A nanobody against a helix-turn-helix protein from Nostocaceae

The chemical problem at this site was to cover a patch of exposed hydrophobic side chains and backbone while accommodating the acidic residues scattered around it. The patch belonged to a helix-turn-helix type 11 domain-containing protein from Nostocaceae, and the binder was a nanobody, numbered here sequentially along its chain. All structures and binding outcomes below came from computation rather than measurement.

Target sequence: MTQVNCSTEVRERTEIIISSDMISLYEKQFSRQEVAKELNISVRTLTRYLEFAIGLIPDLSVYVDEFGTLNRRRIDSCHVEYLREVTDLLKNFSKERVISILTRKYSPIEND

Starting nanobody: EVQLVESGGGLVQAGGSLRLSCVASGIVVERHVMAWYRQPPGNERDWVATIFRSNIWYADSVKGRFTVSRDNAKNTLYLQMNSLEPEDTATYYCWDQRRKIWGQGTLVTVSS

Structure prediction before any mutation:
Amino acid sequence: MTQVNCSTEVRERTEIIISSDMISLYEKQFSRQEVAKELNISVRTLTRYLEFAIGLIPDLSVYVDEFGTLNRRRIDSCHVEYLREVTDLLKNFSKERVISILTRKYSPIEND
Amino acid sequence: EVQLVESGGGLVQAGGSLRLSCVASGIVVERHVMAWYRQPPGNERDWVATIFRSNIWYADSVKGRFTVSRDNAKNTLYLQMNSLEPEDTATYYCWDQRRKIWGQGTLVTVSS
């Protein structure tokens, strides 16, 4: 399954047919309160899921500051989909199974 | 300049133990998502374990046998490998997710 990265893969291919509405969607950012509401979870649960996912989904590293602490950066719109994926997987599978799924899907190994 | 240097590999009998080290410079190991990977001879590099803050994730194949830890004073990541099996034979690599940097690897050979 091909994954889409907000900053890299979409940028390369959508540049030709990007409208102003499409650009606005890619730039949209949400508060953690807004994301928690969208995913129907508490802000505390969202924080736990983000900490869990940071070790499994490399694109989420932007939410860790230089001291190794979660920063207060607003959530990019396409990163909401990573958190939705994590939320949905944890609803259907054990934590151990979710780890296996995500580490395979987001492996850094494909072509150096 | 960021460097990761693995050591502690060698030849060991099945059922034995080894402790691998990854000494880092140019980063603070405590503040980063760090991982161990391994590459069996002639095969692709496989995920072994990841550590971030107080969270540690293990591949199913090593859970219960391998333990990740770190010594923040020495800026060093460890992989304690127990109950080694011939299929654990591989070059073991340290990985820093934030900087996307690999170490050079250390070879572990498990003989039957």

In the starting model, the nanobody's CDR loops gathered around the target helix bearing Ile54 and Gly55 and reached the loop containing Phe67. Its framework covered target Ile99, Thr103, Pro108 and Ile109. Each mutant was made from, and compared with, the best design so far, which I call the template.

F52Q/R53T/N55W altered CDR2, where Phe52 had packed on target Ile54 and Val64, Arg53 had formed a salt bridge with target Glu51, and Asn55 had no steady partner. The thing to know about this mutant is that it greatly weakened the predicted interaction. No reliable pose emerged. Replacing a ring with a polar amide may have left the hydrophobic patch poorly covered.

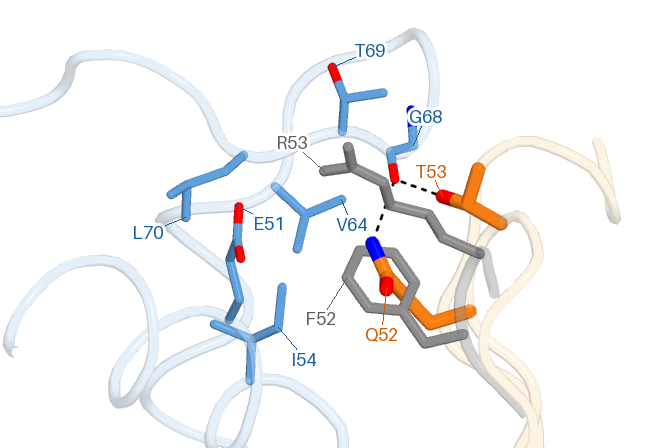
F52Q and R53T near target Glu51, Ile54 and Val64, with old side chains gray, new ones orange and target residues blue. The close-ups each come from a single predicted structure, whose polar contacts are dashed; the text follows the consensus of the predictions, so the two can differ.

W57L/Q97V/R98I spanned CDR2 and CDR3. Trp57 had covered target Phe52, Gly55, Leu56 and Ile99. Gln97 had packed on target Pro58 and hydrogen-bonded to Ser61 and the Ile54 backbone, while Arg98 bonded to the target's Asp65 backbone. Given these mutations, the model expected sharply diminished binding. It could not place the nanobody, perhaps because aliphatic side chains supplied neither a broad ring nor hydrogen bonds.

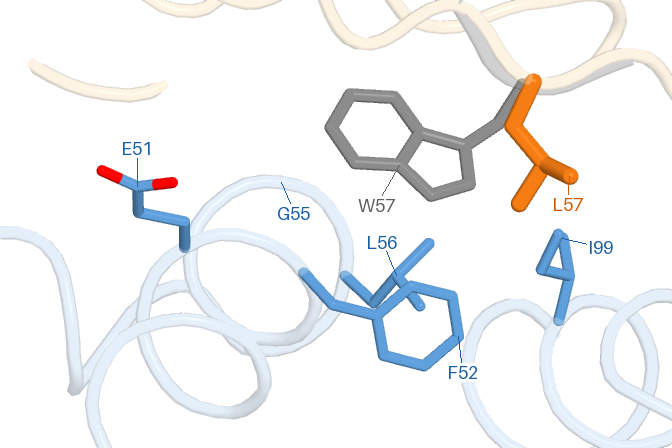
W57L, laid onto the earlier design's pose, beside target Phe52, Gly55, Leu56 and Ile99.

V33I/R53N enlarged CDR1 Val33, which had rested on target Ile54 and Gly55, and replaced the arginine paired with target Glu51. With this pair, engagement was predicted to be badly impaired. The pose became uncertain, leaving no contacts to show which mutation was responsible.

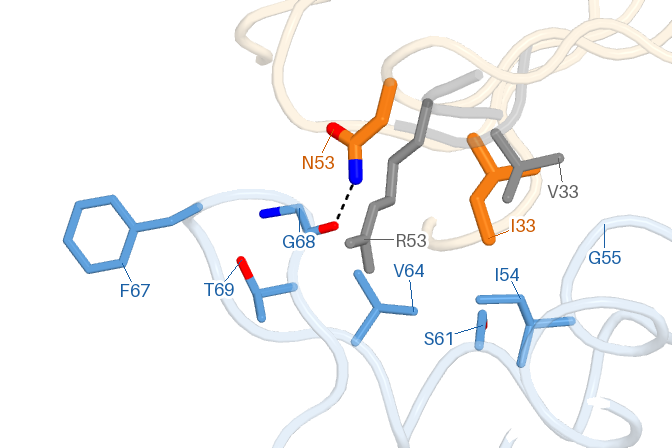
V33I and R53N with target Ile54, Gly55, Val64 and Gly68.

R31S/T50P changed CDR1 Arg31, which had lain against target Phe67 and Gly68, and CDR2 Thr50, which touched target Gly55. The computed interaction was far weaker, with no settled pose. Serine offered little packing surface, and proline may have distorted the strand leading into CDR2.

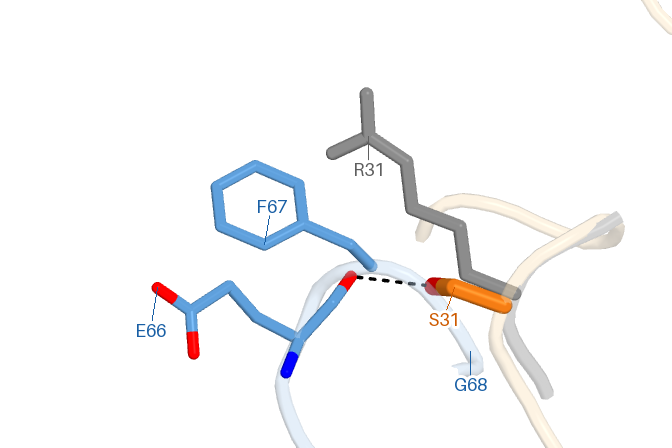
R31S beside target Glu66, Phe67 and Gly68.

T50H/R53S replaced the threonine facing target Gly55 and the arginine facing target Glu51. The model expected much poorer binding and found no convincing arrangement. A glycine lets a partner approach the helix closely, so there may have been no room for a histidine ring.

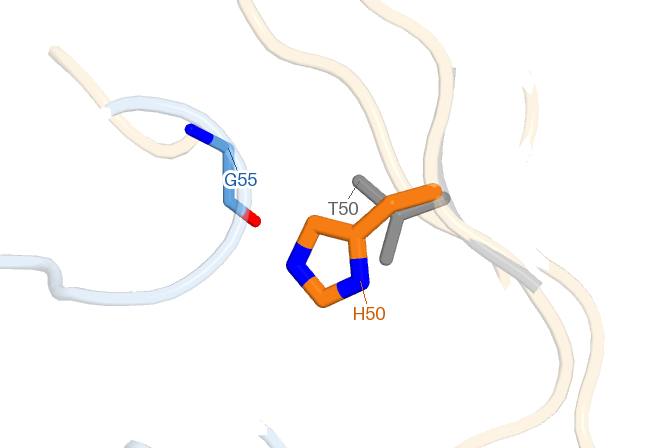
T50H opposite target Gly55.

F52A/R98S trimmed the binder ring on target Ile54 and Val64 and the arginine bonded to the target's Asp65 backbone. Engagement was predicted to be impaired, although a pose survived. Ala52 had no steady contact, Ser98 only grazed target Ser61, and binder Arg31 shifted from target Gly68 to Glu66. Both replacements were probably too short to reach the old partners.

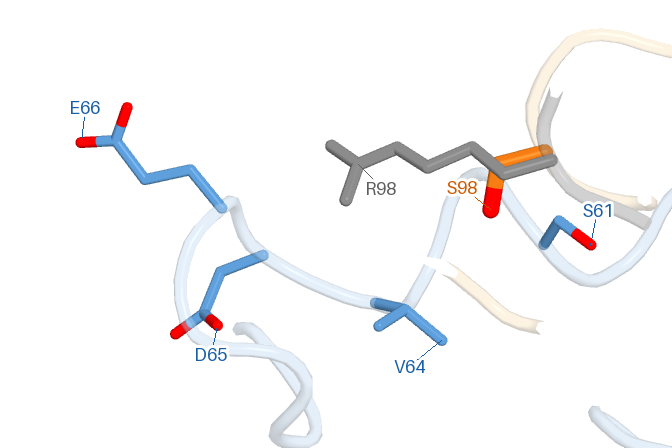
R98S near target Ser61, Val64 and Asp65.

V33L/F52I/R98Y changed both binder residues that had converged on target Ile54, along with the hydrogen-bond donor to the target's Asp65 backbone. This combination greatly weakened the modelled interaction. No dependable pose remained, and I suspect that shape around Ile54 mattered as well as hydrophobicity.

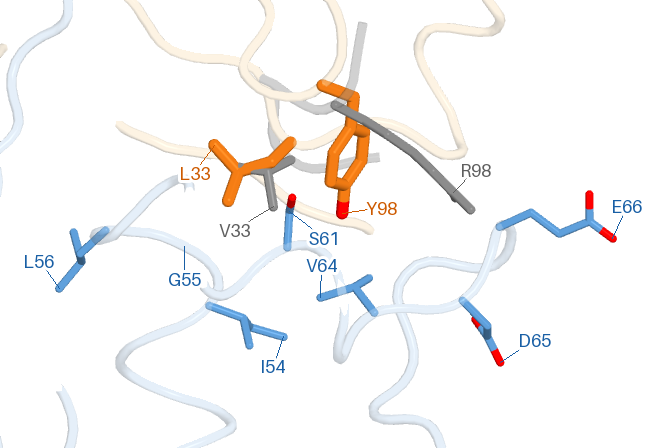
V33L and R98Y with target Ile54, Gly55, Val64 and Asp65.

T50H/Q97R put longer side chains where Thr50 had met target Gly55 and Gln97 had met target Ile54, Pro58 and Ser61. Given the pair, the model expected greatly diminished binding. It gave no clear pose. Either residue could have crowded the helix, and arginine lacked glutamine's ability to accept hydrogen bonds.

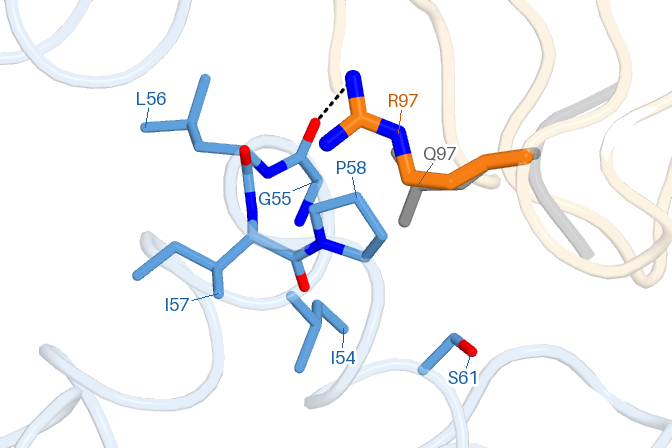
Q97R beside target Ile54, Pro58 and Ser61.

T50I/R53S revisited the contacts with target Gly55 and Glu51, this time exchanging the threonine's hydroxyl for a hydrophobic branch. Predicted engagement was severely impaired, and the nanobody had no definite position. Since R53S accompanied both histidine and isoleucine at position 50, its share of the damage remained unknown.

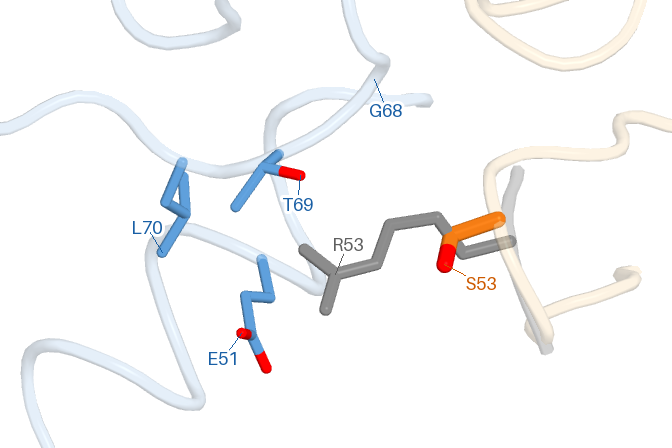
R53S near target Glu51, Gly68, Thr69 and Leu70.

R31Y/K100R replaced the arginine on target Phe67 and Gly68 and a CDR3 lysine that had no steady contact. These mutations greatly strengthened the predicted interaction, and the mutant became the template. Tyr31 packed on target Glu66 and Phe67, Arg100 formed a salt bridge with target Asp59, and binder Thr50 eased away from target Gly55. An aromatic partner for Phe67 and a guanidinium for the aspartate both made chemical sense, but their contributions could not be separated.

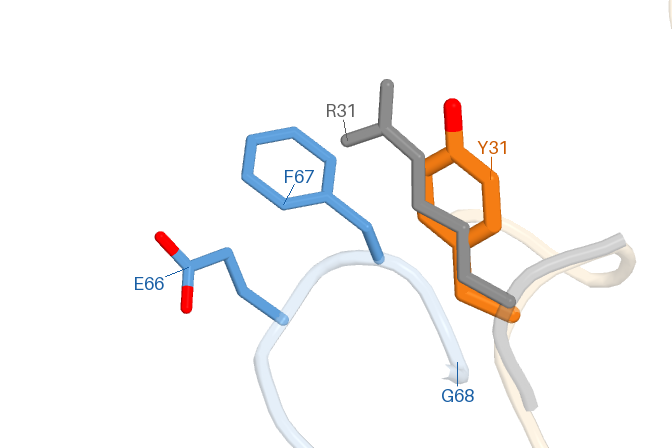
R31Y against target Glu66, Phe67 and Gly68.

T50V/F52I changed the threonine now just brushing target Gly55 and the binder ring on target Ile54 and Val64. The model expected much weaker binding and produced no trustworthy pose. Valine is about the size of threonine, so simple crowding at position 50 seemed less likely than loss of its hydroxyl or of the ring at 52.

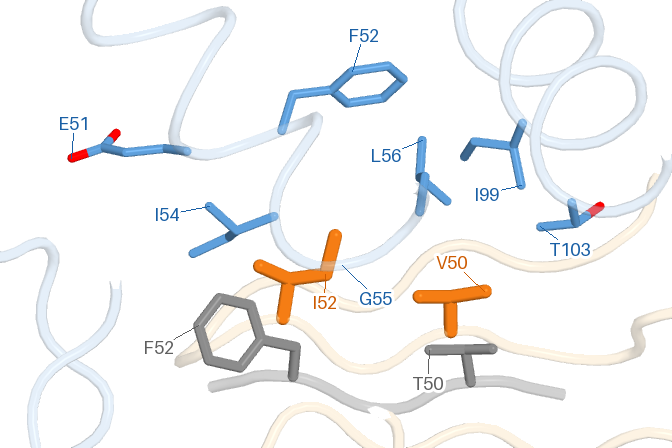
T50V and F52I with target Ile54, Gly55 and Leu56.

Y31F/T50I/F52G removed the hydroxyl from the tyrosine on target Glu66 and Phe67, enlarged the threonine near target Gly55, and deleted the side chain on target Ile54 and Val64. Engagement was predicted to suffer heavily. Phe31 kept the tyrosine's partners, Ile50 skimmed target Gly55, Leu56 and Thr103, and Gly52 held nothing steadily. Binder Trp47 gained a hydrogen bond to Thr103, but Val33 lost target Ile54 and Gln97 lost its bond to target Ser61. Emptying position 52 may have loosened the surrounding interface.

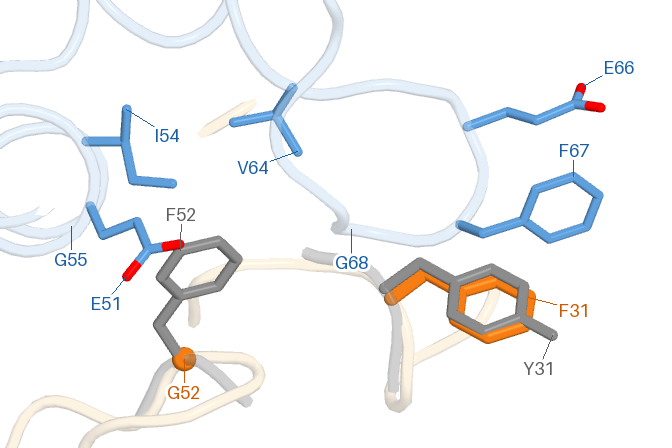
Y31F and F52G with target Ile54, Val64, Glu66 and Phe67.

W57Y/R98K exchanged the tryptophan over target Phe52, Gly55, Leu56 and Ile99 and the arginine bonded to the target's Asp65 backbone. The computed interaction was stronger, and both mutations entered the template. Tyr57 packed on target Phe52, Leu56 and Ile99 and added a hydrogen bond to that phenylalanine's backbone, whereas Lys98 merely brushed target Val64. The contacts pointed toward the tyrosine, which combined a ring with a well-placed hydroxyl, though it was never tested alone.

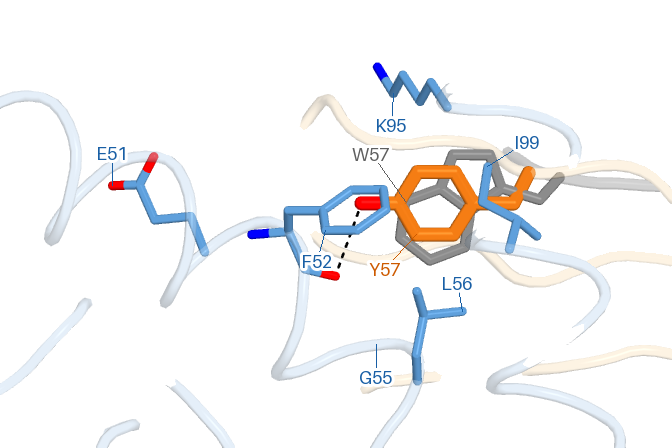
W57Y beside target Phe52, Leu56 and Ile99.

H32A/V33I/F52W trimmed a CDR1 histidine with no steady contact and enlarged Val33, on target Ile54 and Gly55, and Phe52, on target Ile54 and Val64. Given these mutations, the model expected improved binding, and all were carried forward. Ala32 still had no partner. Ile33 packed on target Ile54, Ser61 and Val64, while Trp52 covered target Glu51, Ile54 and Val64 and hydrogen-bonded to the Gly68 backbone. Binder Lys98 settled on target Ser61 and bonded to the Val64 backbone, although Tyr31 lost target Glu66 and Tyr37 lost target Ile109. Fuller packing probably helped, and the earlier V33I/R53N loss evidently had not ruled out isoleucine.

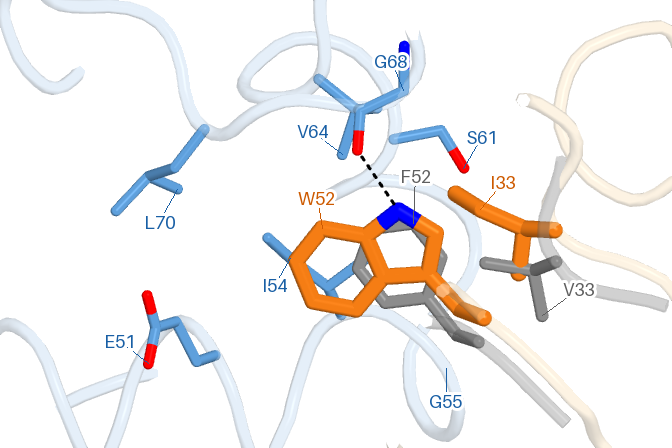
V33I and F52W around target Glu51, Ile54, Val64 and Gly68.

Y57L/Q97K/R100L replaced the tyrosine on target Phe52, Leu56 and Ile99, the glutamine bonded to target Ile54 and Ser61, and the arginine paired with target Asp59. Predicted engagement was drastically impaired. No pose held, plausibly because so many polar anchors were disturbed together.

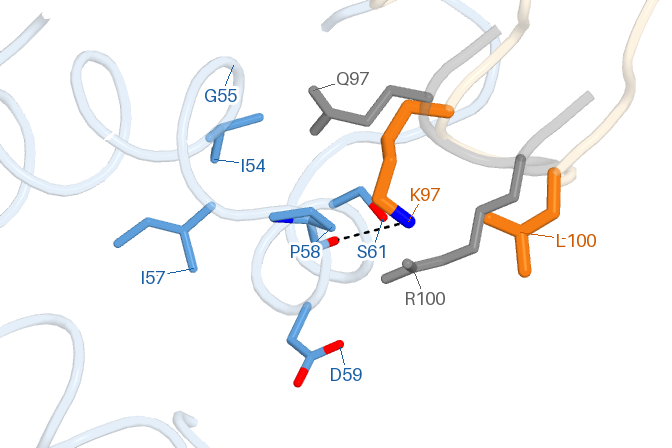
Q97K and R100L near target Ile54, Pro58, Asp59 and Ser61.

I33F/R100M put a ring where isoleucine had fitted among target Ile54, Ser61 and Val64, and removed the charge facing target Asp59. The modelled interaction weakened greatly, with no credible pose. Phenylalanine may have overfilled the space, and methionine could not form the salt bridge.

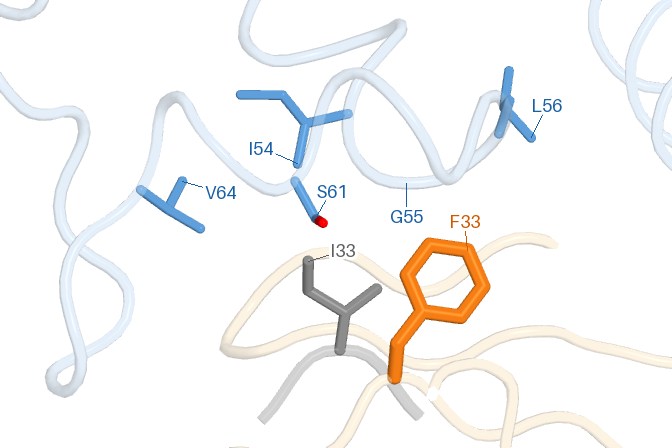
I33F among target Ile54, Gly55, Ser61 and Val64.

Y57D/Q97M again changed the tyrosine on target Phe52, Leu56 and Ile99 and the glutamine at target Ile54, Pro58 and Ser61. The model expected diminished binding. Asp57 retained only Ile99, and Met97 packed on target Gly55, Pro58 and Ser61 without hydrogen bonds. Binder Arg100 gained target Pro58, but framework Arg45 and Trp102 let go of target Ile109. Packing alone apparently could not replace what the ring and amide had supplied.

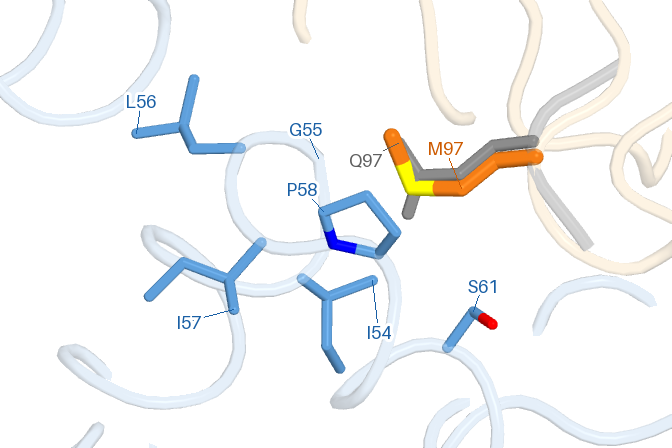
Q97M beside target Gly55, Pro58 and Ser61.

R53E/I56L reversed the charge paired with target Glu51 and swapped a CDR2 isoleucine that had no steady contact. Engagement was predicted to be roughly preserved, and the template stayed as it was. Glu53 sat near Glu51 despite their like charges, and Leu56 of the binder remained unengaged. Binder Tyr57 gained target Gly55 and a bond to the Glu51 backbone, and Tyr31 regained target Glu66. Meanwhile Ile33 lost target Ile54, and Trp52 lost its bond to target Gly68. These shifts may have balanced out, but the salt bridge looked dispensable here, which cautioned against blaming earlier losses on its removal.

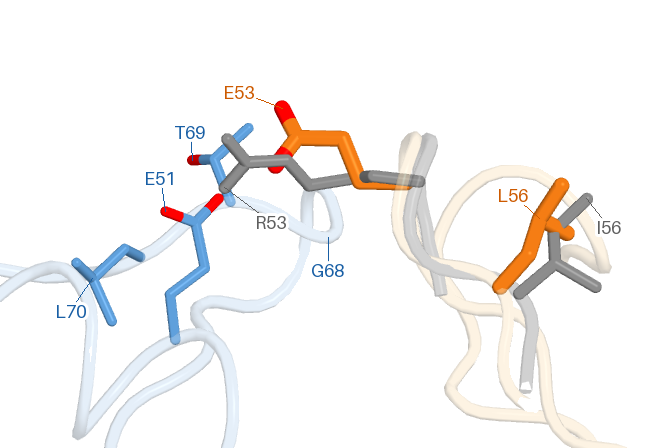
R53E and I56L with target Glu51, Gly68, Thr69 and Leu70.

The best design overall carried R31Y/H32A/V33I/F52W/W57Y/R98K/K100R. It had a confidently modelled interface and was predicted to bind far better than the starting nanobody.

Final nanobody: EVQLVESGGGLVQAGGSLRLSCVASGIVVEYAIMAWYRQPPGNERDWVATIWRSNIYYADSVKGRFTVSRDNAKNTLYLQMNSLEPEDTATYYCWDQKRRIWGQGTLVTVSS

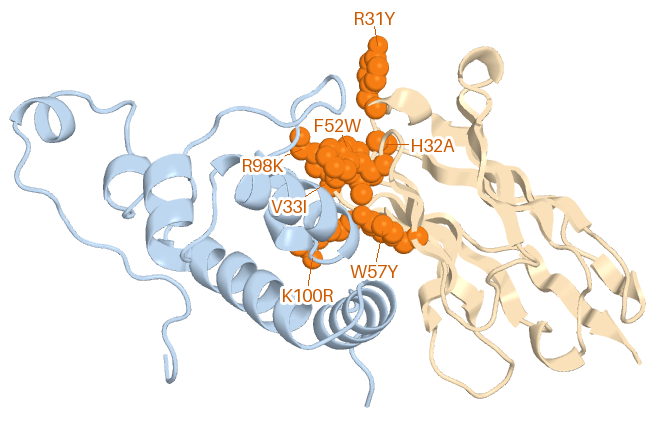
The final complex, with the target pale blue, the binder pale orange and side chains that differ from the start as orange spheres.

Although no mutation was tested alone, the predictions favored aromatic coverage backed by hydrogen bonds to the target's backbone. That meant binder tryptophan at 52 over target Ile54 and Val64, tyrosine at 57 over target Phe52, Leu56 and Ile99, and tyrosine at 31 against target Phe67. Isoleucine at 33 filled in beside the tryptophan. In CDR3 they favored glutamine at 97 for target Ile54 and Ser61, a long basic donor at 98 for the backbone around target Val64, and arginine at 100 for target Asp59. The framework residues Tyr37, Arg45, Trp47 and Trp102 covered the target's C-terminal region, and Lys63 paired with target Glu96, but these were never varied.

The predictions argued against giving up the rings at binder positions 52 and 57, putting a ring at 33, or removing the charge at 100. Every mutant that replaced Thr50 or Gln97 also fared worse, so the models favored keeping a small polar residue opposite target Gly55 and an amide bonded to the helix beside it.